Engineer: The target is ribosomal-protein-alanine N-acetyltransferase: MSRCHGNDAKIREASVNDIDEVYLIERLSFHEQEVYPKDLLKFYLSIAPKTFLVAEVGGKIVGYVIAVIRRGYIGHIVSIAVNPSFRGKGFGKLLMIKIEETLKILGCAVLRLEVKKTNIVARNLYLKIGFVEAYEVPNYYFNGCDAIVMFKLLPECRQTLV

The starting binder is a nanobody: QVQLAESGGGLVQAGGSLRLSCAASGRTGSIIILGWFRQAPGKERDFVAGILLDSDSTYYADSVKGRFTITRDNYKNTLYLQMDSLKPEDTAVYYCKGFYRLGNYPGLSEVWGQGTLVTVSS

Predicted starting complex, target first:
């Protein structure tokens, strides 16, 4: 796959030194009750270092994505966000493309995520990159907002369906 | 609300073994993640081992892989840490940590146990 748009953006694995900036983006992006605490971010970094990615522009972290692999084949994206000051510049899509590539290389057959039903922008992005809406989870988000669970199958060359 | 209580710490000689327990109580069905952390004198708390409860996936810090084993008893709501081949460098206060949901939403609350001291003498 080609580089997204030839920008100076760099997608790389996170390190412990990135946690404060990731936490700031979490707090700017989500309701206080939905924000992952720093210790949870560190936990994910410890267990999933290859699938905790940050987007960096000029030394500044502008976005991140965290995924864990469940049952050896489900790439579950548990959090993704872009710093509000950097939204609308394609970084969310770039992060999604890169995490998908990484999870595919690591042997995942399917991606999973949850998104606010009211987040039309994110839902449309995920639909465009090949996710399908599967079902709703009532009251998944704080203040009773529903979630849409979305999946994307990751076919391989010469794959065999299960 | 969730409470965690550790037990099983003590003094042990290098090369020996200990088994720590972390008993969970309260709304234990809301727990998503349990893990062990440790803090040596003058150092930050470091991750030791953890488990994602929905898949039973276990994870270990590099410094303890092959020597420590996490297991759990769902009936007793207890997480265990079997520590074998102990080294003086393993000396620390060991803390159990839980991440749990207050409702259906993705944010997690966190809770620490009180800690249990492990001392490994040479």
């Amino acid at each position: 796959m080609s580089r997204c748009h030839g920008n100076d953006a760099k997608i790389r694995e996170a390190s412990v030194n990135d946690i404060d900036e990731v936490y700031l983006i979490e707090r700017l992006s989500f309701h206080e009750q939905e924000v992952y605490p720093k210790d949870l971010l560190k936990f994910y970094l410890s267990i999933a270092p290859k699938t905790f990615l940050v987007a960096e522009v000029g030394g500044k972290i502008v976005g991140y994505v965290i995924a864990v692999i469940r049952r050896g084949y489900i790439g579950h994206i548990v959090s993704i966000a872009v710093n509000p000051s950097f939204r609308g510049k394609g970084f969310g899509k770039l992060l999604m493309i890169k995490i998908e590539e990484t999870l595919k290389i690591l042997g995942c057959a399917v991606l999973r995520l949850e998104v606010k039903k009211t987040n039309i922008v994110a839902r449309n992005l995920y639909l465009k990159i090949g996710f399908v809406e599967a079902y709703e989870v009532p009251n998944y988000y704080f203040n009773g907002c529903d979630a849409i669970v979305m999946f994307k199958l990751l076919p391989e060359c010469r794959q065999t369906l299960v | 609300q969730v409470q965690l209580a550790e037990s099983g710490g003590g003094l042990v000689q290098a090369g020996g073994s200990l088994r720590l327990s972390c008993a969970a109580s309260g709304r234990t069905g809301s727990i998503i993640i349990l893990g062990w952390f440790r803090q040596a004198p003058g150092k930050e708390r470091d991750f030791v081992a953890g488990i994602l409860l929905d898949s039973d996936s276990t994870y270990y810090a590099d410094s303890v892989k092959g020597r420590f084993t996490i297991t759990r008893d769902n009936y007793k709501n207890t997480l265990y840490l079997q520590m074998d081949s102990l080294k003086p460098e393993d000396t620390a206060v060991y803390y159990c940590k839980g991440f749990y949901r207050l409702g259906n939403y993705p944010g997690l609350s966190e809770v620490w146990g009180q800690g249990t001291l492990v001392t490994v003498s040479s």

Where does it sit?

Analyst: Numbering sequentially along each chain, not by an antibody scheme, binder I33, F47, L52, Y59 and F99 cover a helical patch around target L40, F43 and I47. Binder D54 and K97 form salt bridges with target R70 and D39, and CDR3 reaches the target loops around E34 and Y140. All structures and binding effects here are computed, with no experimental confirmation.

Engineer: Take G107P with L108I, in CDR3. G107 only grazes target Q33 to V35, while L108 touches target L40.

Analyst: The pair is predicted to improve binding and becomes the reference, the design that subsequent variants build on. P107 rests on target Q33, and I108 spans target Y36, P37 and L40. Proline may stiffen the loop while isoleucine fits more broadly, but their contributions can't be separated.

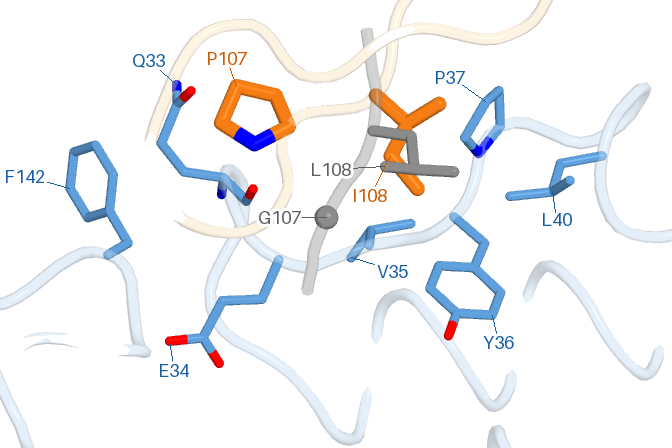
G107P and L108I beside target Q33 to P37 and L40, with old side chains gray, new ones orange and target residues blue. In every panel, a dashed line is a polar contact in that particular model; only those that persist from model to model count as bonds in the text.

Engineer: What about Y59N with F99I? In CDR2, Y59 touches target I47 and hydrogen-bonds to the target I69 backbone. In CDR3, F99 covers target D39, L40 and F43.

Analyst: Predicted affinity is far lower, and no reliable pose emerges. Removing both rings probably leaves too little to cover the helix.

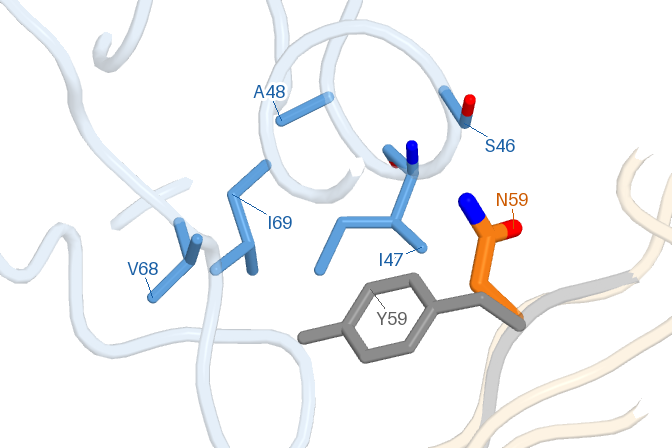
Y59N near target I47 and I69, overlaid on the earlier pose.

Engineer: And N104H with E110H, in CDR3? N104 brushes target N139 and Y140, and E110 lies against the similarly charged target D39.

Analyst: The prediction is essentially unchanged, so the reference stays. H104 remains marginal, and H110 touches target P37 and D39. Removing the like charge brings no evident gain in this pairing.

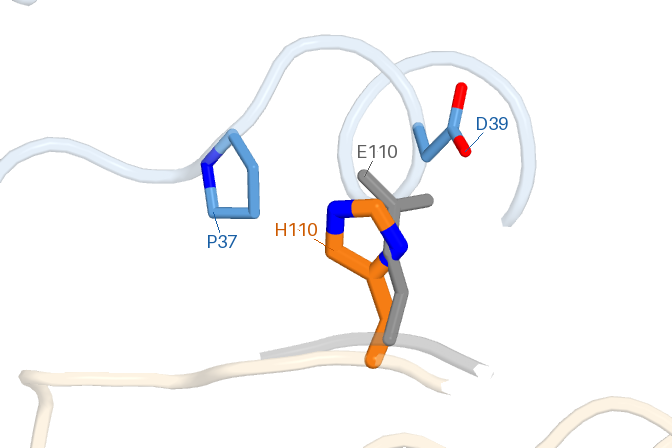
E110H beside target P37 and D39.

Engineer: How about D54Y with F99L? D54, in CDR2, pairs with target R70, and F99 lies on the target helix.

Analyst: That comes out far behind in the prediction, with no dependable placement. Tyrosine cannot keep the salt bridge, and leucine offers less surface than phenylalanine. Either could matter.

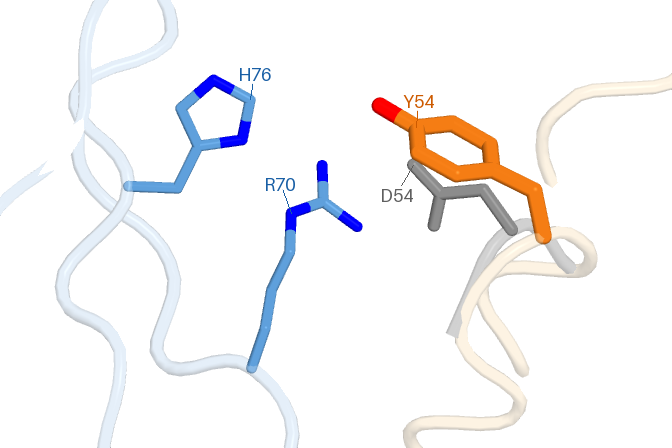
D54Y near target R70 and H76, overlaid on the earlier pose.

Engineer: In CDR3, Y105 touches target Y140, and I108 touches target Y36, P37 and L40. What do Y105R and I108F do?

Analyst: They are predicted to impair binding severely. R105 contacts target Y140 to F142 and bonds backbone to backbone with Y140, but F108 touches only target Q33. The ring may be too bulky for isoleucine's niche.

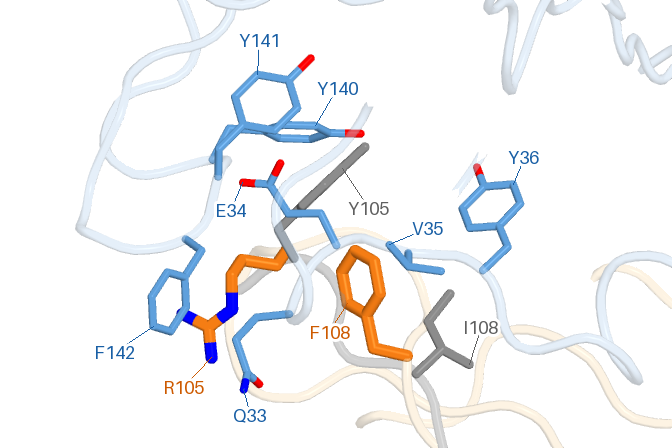
Y105R and I108F among target Q33 to Y36 and Y140 to F142.

Engineer: Consider L52N with D54G, in CDR2. L52 touches target V68, and D54 bridges to target R70.

Analyst: Predicted affinity drops sharply, and the pose is uncertain. Giving up a hydrophobic side chain and a charge pair together is a plausible cause.

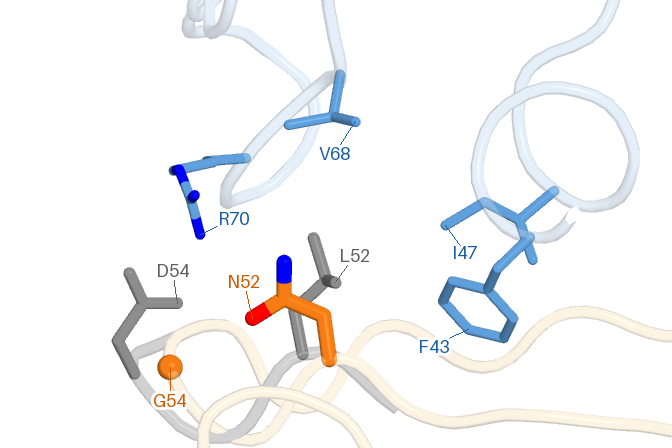
L52N and D54G near target V68 and R70.

Engineer: And L52F with Y105D, where the old residues meet target V68 and Y140, respectively?

Analyst: This variant falls far behind in the prediction. F52 reaches target F43, Y44, I47 and R70, and D105 touches target F142, but binder S55 and S57 lose their contacts with target R70 and R71. The ring may displace CDR2, or aspartate may suit the aromatic target loop poorly.

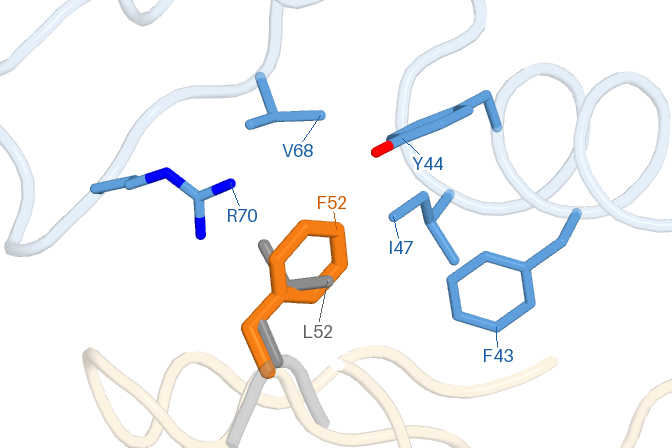
L52F among target F43, Y44, I47, V68 and R70.

Engineer: What of S57W with P107L? S57, in CDR2, hydrogen-bonds to the target R71 backbone, and P107 rests on target Q33.

Analyst: Predicted affinity is much lower, with no trustworthy pose. Tryptophan lacks serine's small hydroxyl and leucine frees the backbone, so either loop could be unsettled.

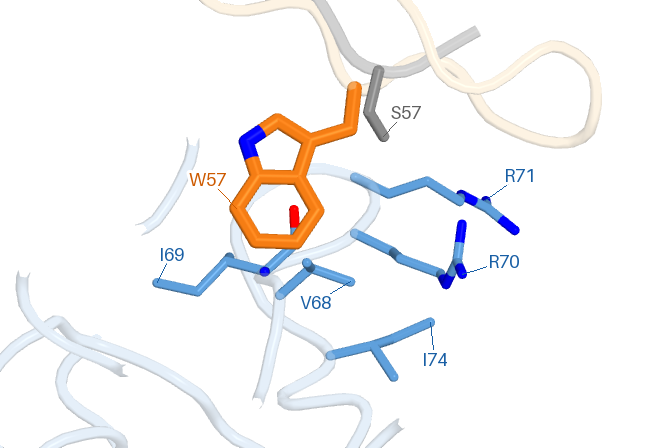
S57W near target V68 to R71, overlaid on the earlier pose.

Engineer: What does Y59I do alone, replacing the tyrosine against target I47 and I69?

Analyst: It is predicted to impair binding greatly, and the nanobody has no clear placement. Hydrophobicity alone seems insufficient here. The ring, its hydrogen-bonding hydroxyl or both probably matter.

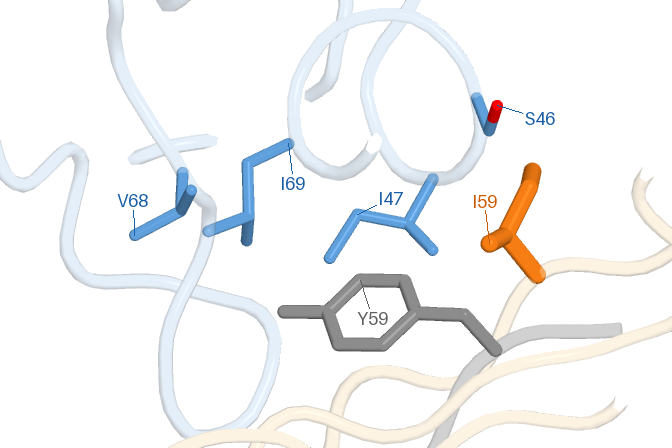
Y59I near target S46, I47, V68 and I69.

Engineer: And S55R? That CDR2 serine lies against target R70.

Analyst: It comes out behind in the prediction. R55 sits near target R112, and binder S57 loses its bond to target R71. This arginine-rich surface probably repels another positive charge.

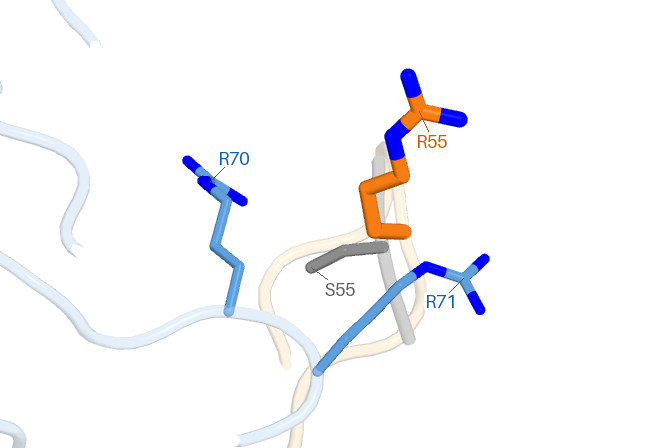
S55R beside target R70 and R71.

Engineer: Take I108L with E110K. I108 covers target Y36, P37 and L40, and E110 adjoins target D39.

Analyst: Predicted affinity is far lower, and the pose is unresolved. Lysine looks complementary to target D39, so simple charge pairing doesn't explain it. Losing isoleucine's shape may contribute.

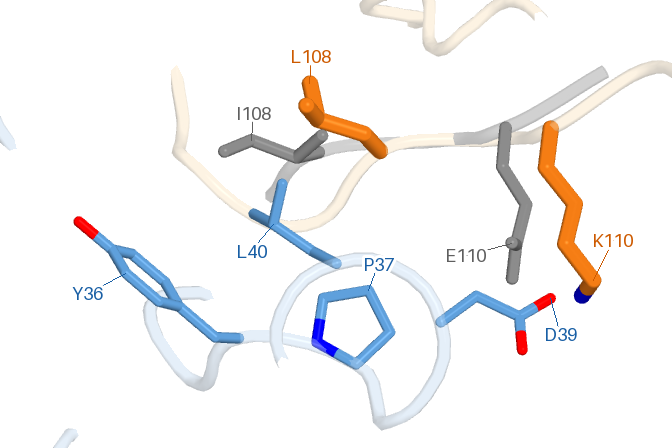
I108L and E110K near target Y36, P37, D39 and L40.

Engineer: What about Y105G, where the tyrosine touches target Y140?

Analyst: That substitution is predicted to improve binding and joins the reference. G105 bonds backbone to backbone with target Y140, binder N104 bonds to the target P138 backbone, and binder P106 gains contact with Y140. Glycine may let the loops settle together more closely.

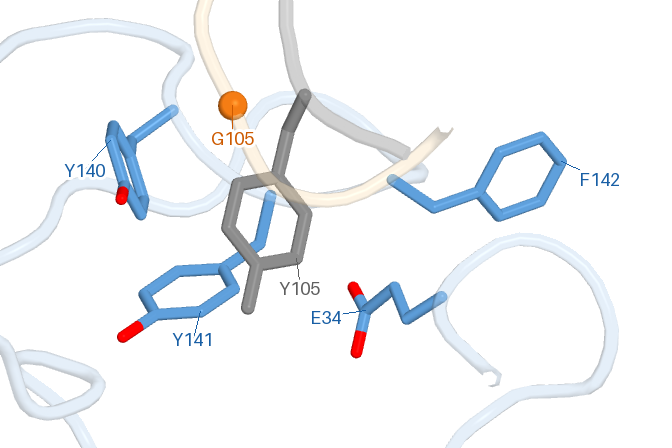
Y105G beside target E34 and Y140 to F142.

Engineer: And S55D with F99W? S55 touches target R70, and F99 covers target D39, L40 and F43.

Analyst: The variant comes out ahead in the prediction, so both carry forward. D55 forms a salt bridge with target R70 and touches R71, while W99 keeps phenylalanine's partners. Complementary charge, a broader ring or both could be responsible.

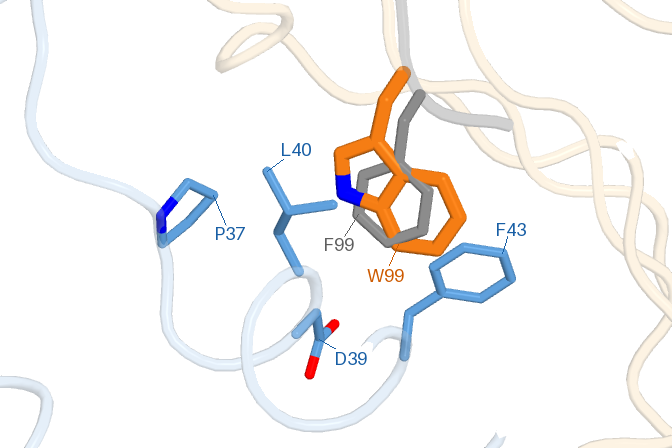
F99W against target P37, D39, L40 and F43.

Engineer: N104 now bonds to the target P138 backbone and touches target Y140. What does N104L do?

Analyst: Predicted affinity stays about level, and the reference keeps asparagine. L104 leans on target N139 instead, perhaps offsetting the lost hydrogen bond.

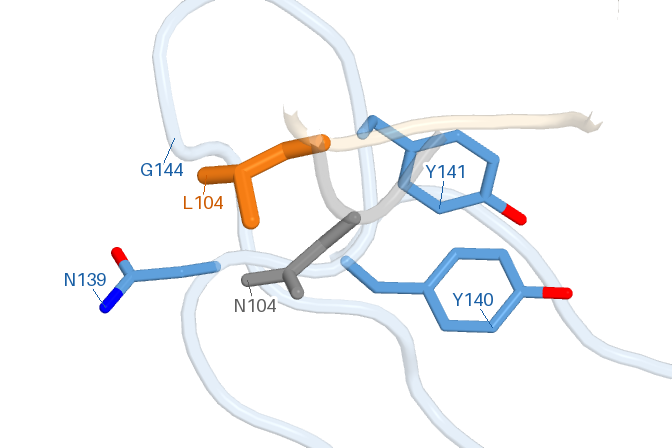
N104L near target N139 and Y140, with the old binder overlaid on the new pose.

Engineer: How about D54E with Y59K? D54 pairs with target R70, and Y59 engages target I47 and I69.

Analyst: They are predicted to impair binding heavily. The pose shifts: E54 keeps the salt bridge, but K59 touches target S46, and binder framework residue F47 loses target S46 and I47. Losing tyrosine is the likelier cause, given Y59I, though the longer acid may contribute.

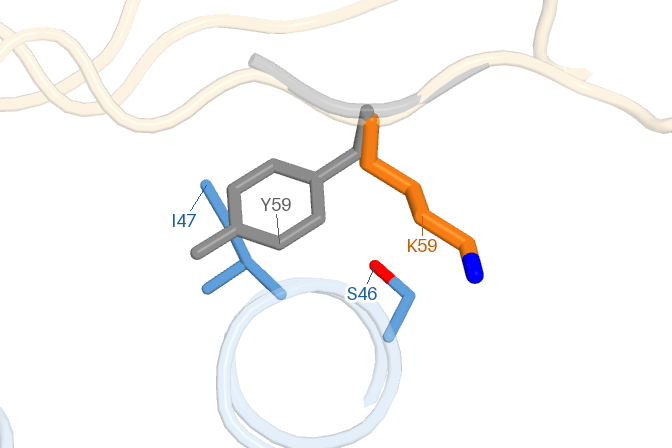
Y59K near target S46 and I47, with the old binder overlaid on the new pose.

Engineer: Which design leads overall?

Analyst: The one carrying S55D, F99W, Y105G, G107P and L108I, with predicted affinity far higher than at the start: QVQLAESGGGLVQAGGSLRLSCAASGRTGSIIILGWFRQAPGKERDFVAGILLDDDSTYYADSVKGRFTITRDNYKNTLYLQMDSLKPEDTAVYYCKGWYRLGNGPPISEVWGQGTLVTVSS

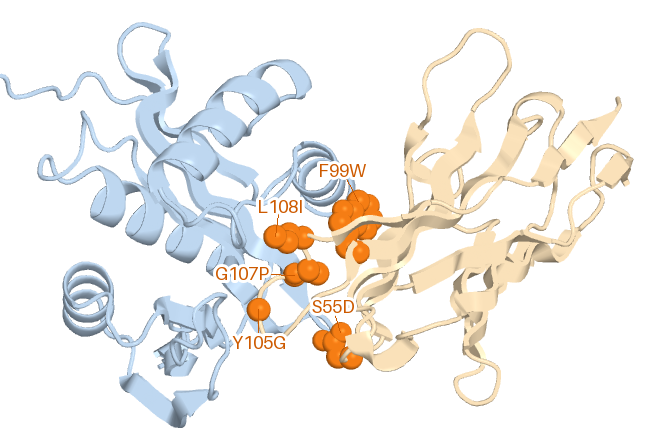
The final complex, with the target pale blue, the binder pale orange and changed side chains as orange spheres.

Engineer: So what does this target want from a binder?

Analyst: The predictions favor aromatic cover for the target helix from binder F47, Y59 and W99, with K97 opposite target D39. Near target R70 and R71, they favor acids at binder 54 and 55 and a small hydrogen-bonding residue at 57. In CDR3, they favor glycine at 105 for backbone pairing, and proline at 107 together with isoleucine at 108. Binder 104 appears tolerant.

They disfavor replacing Y59 or putting a positive charge at 55. Smaller aliphatic residues at 99, added bulk at 52, 57 or 108, and lysine at 110 also look unfavorable, though that evidence comes only from paired substitutions.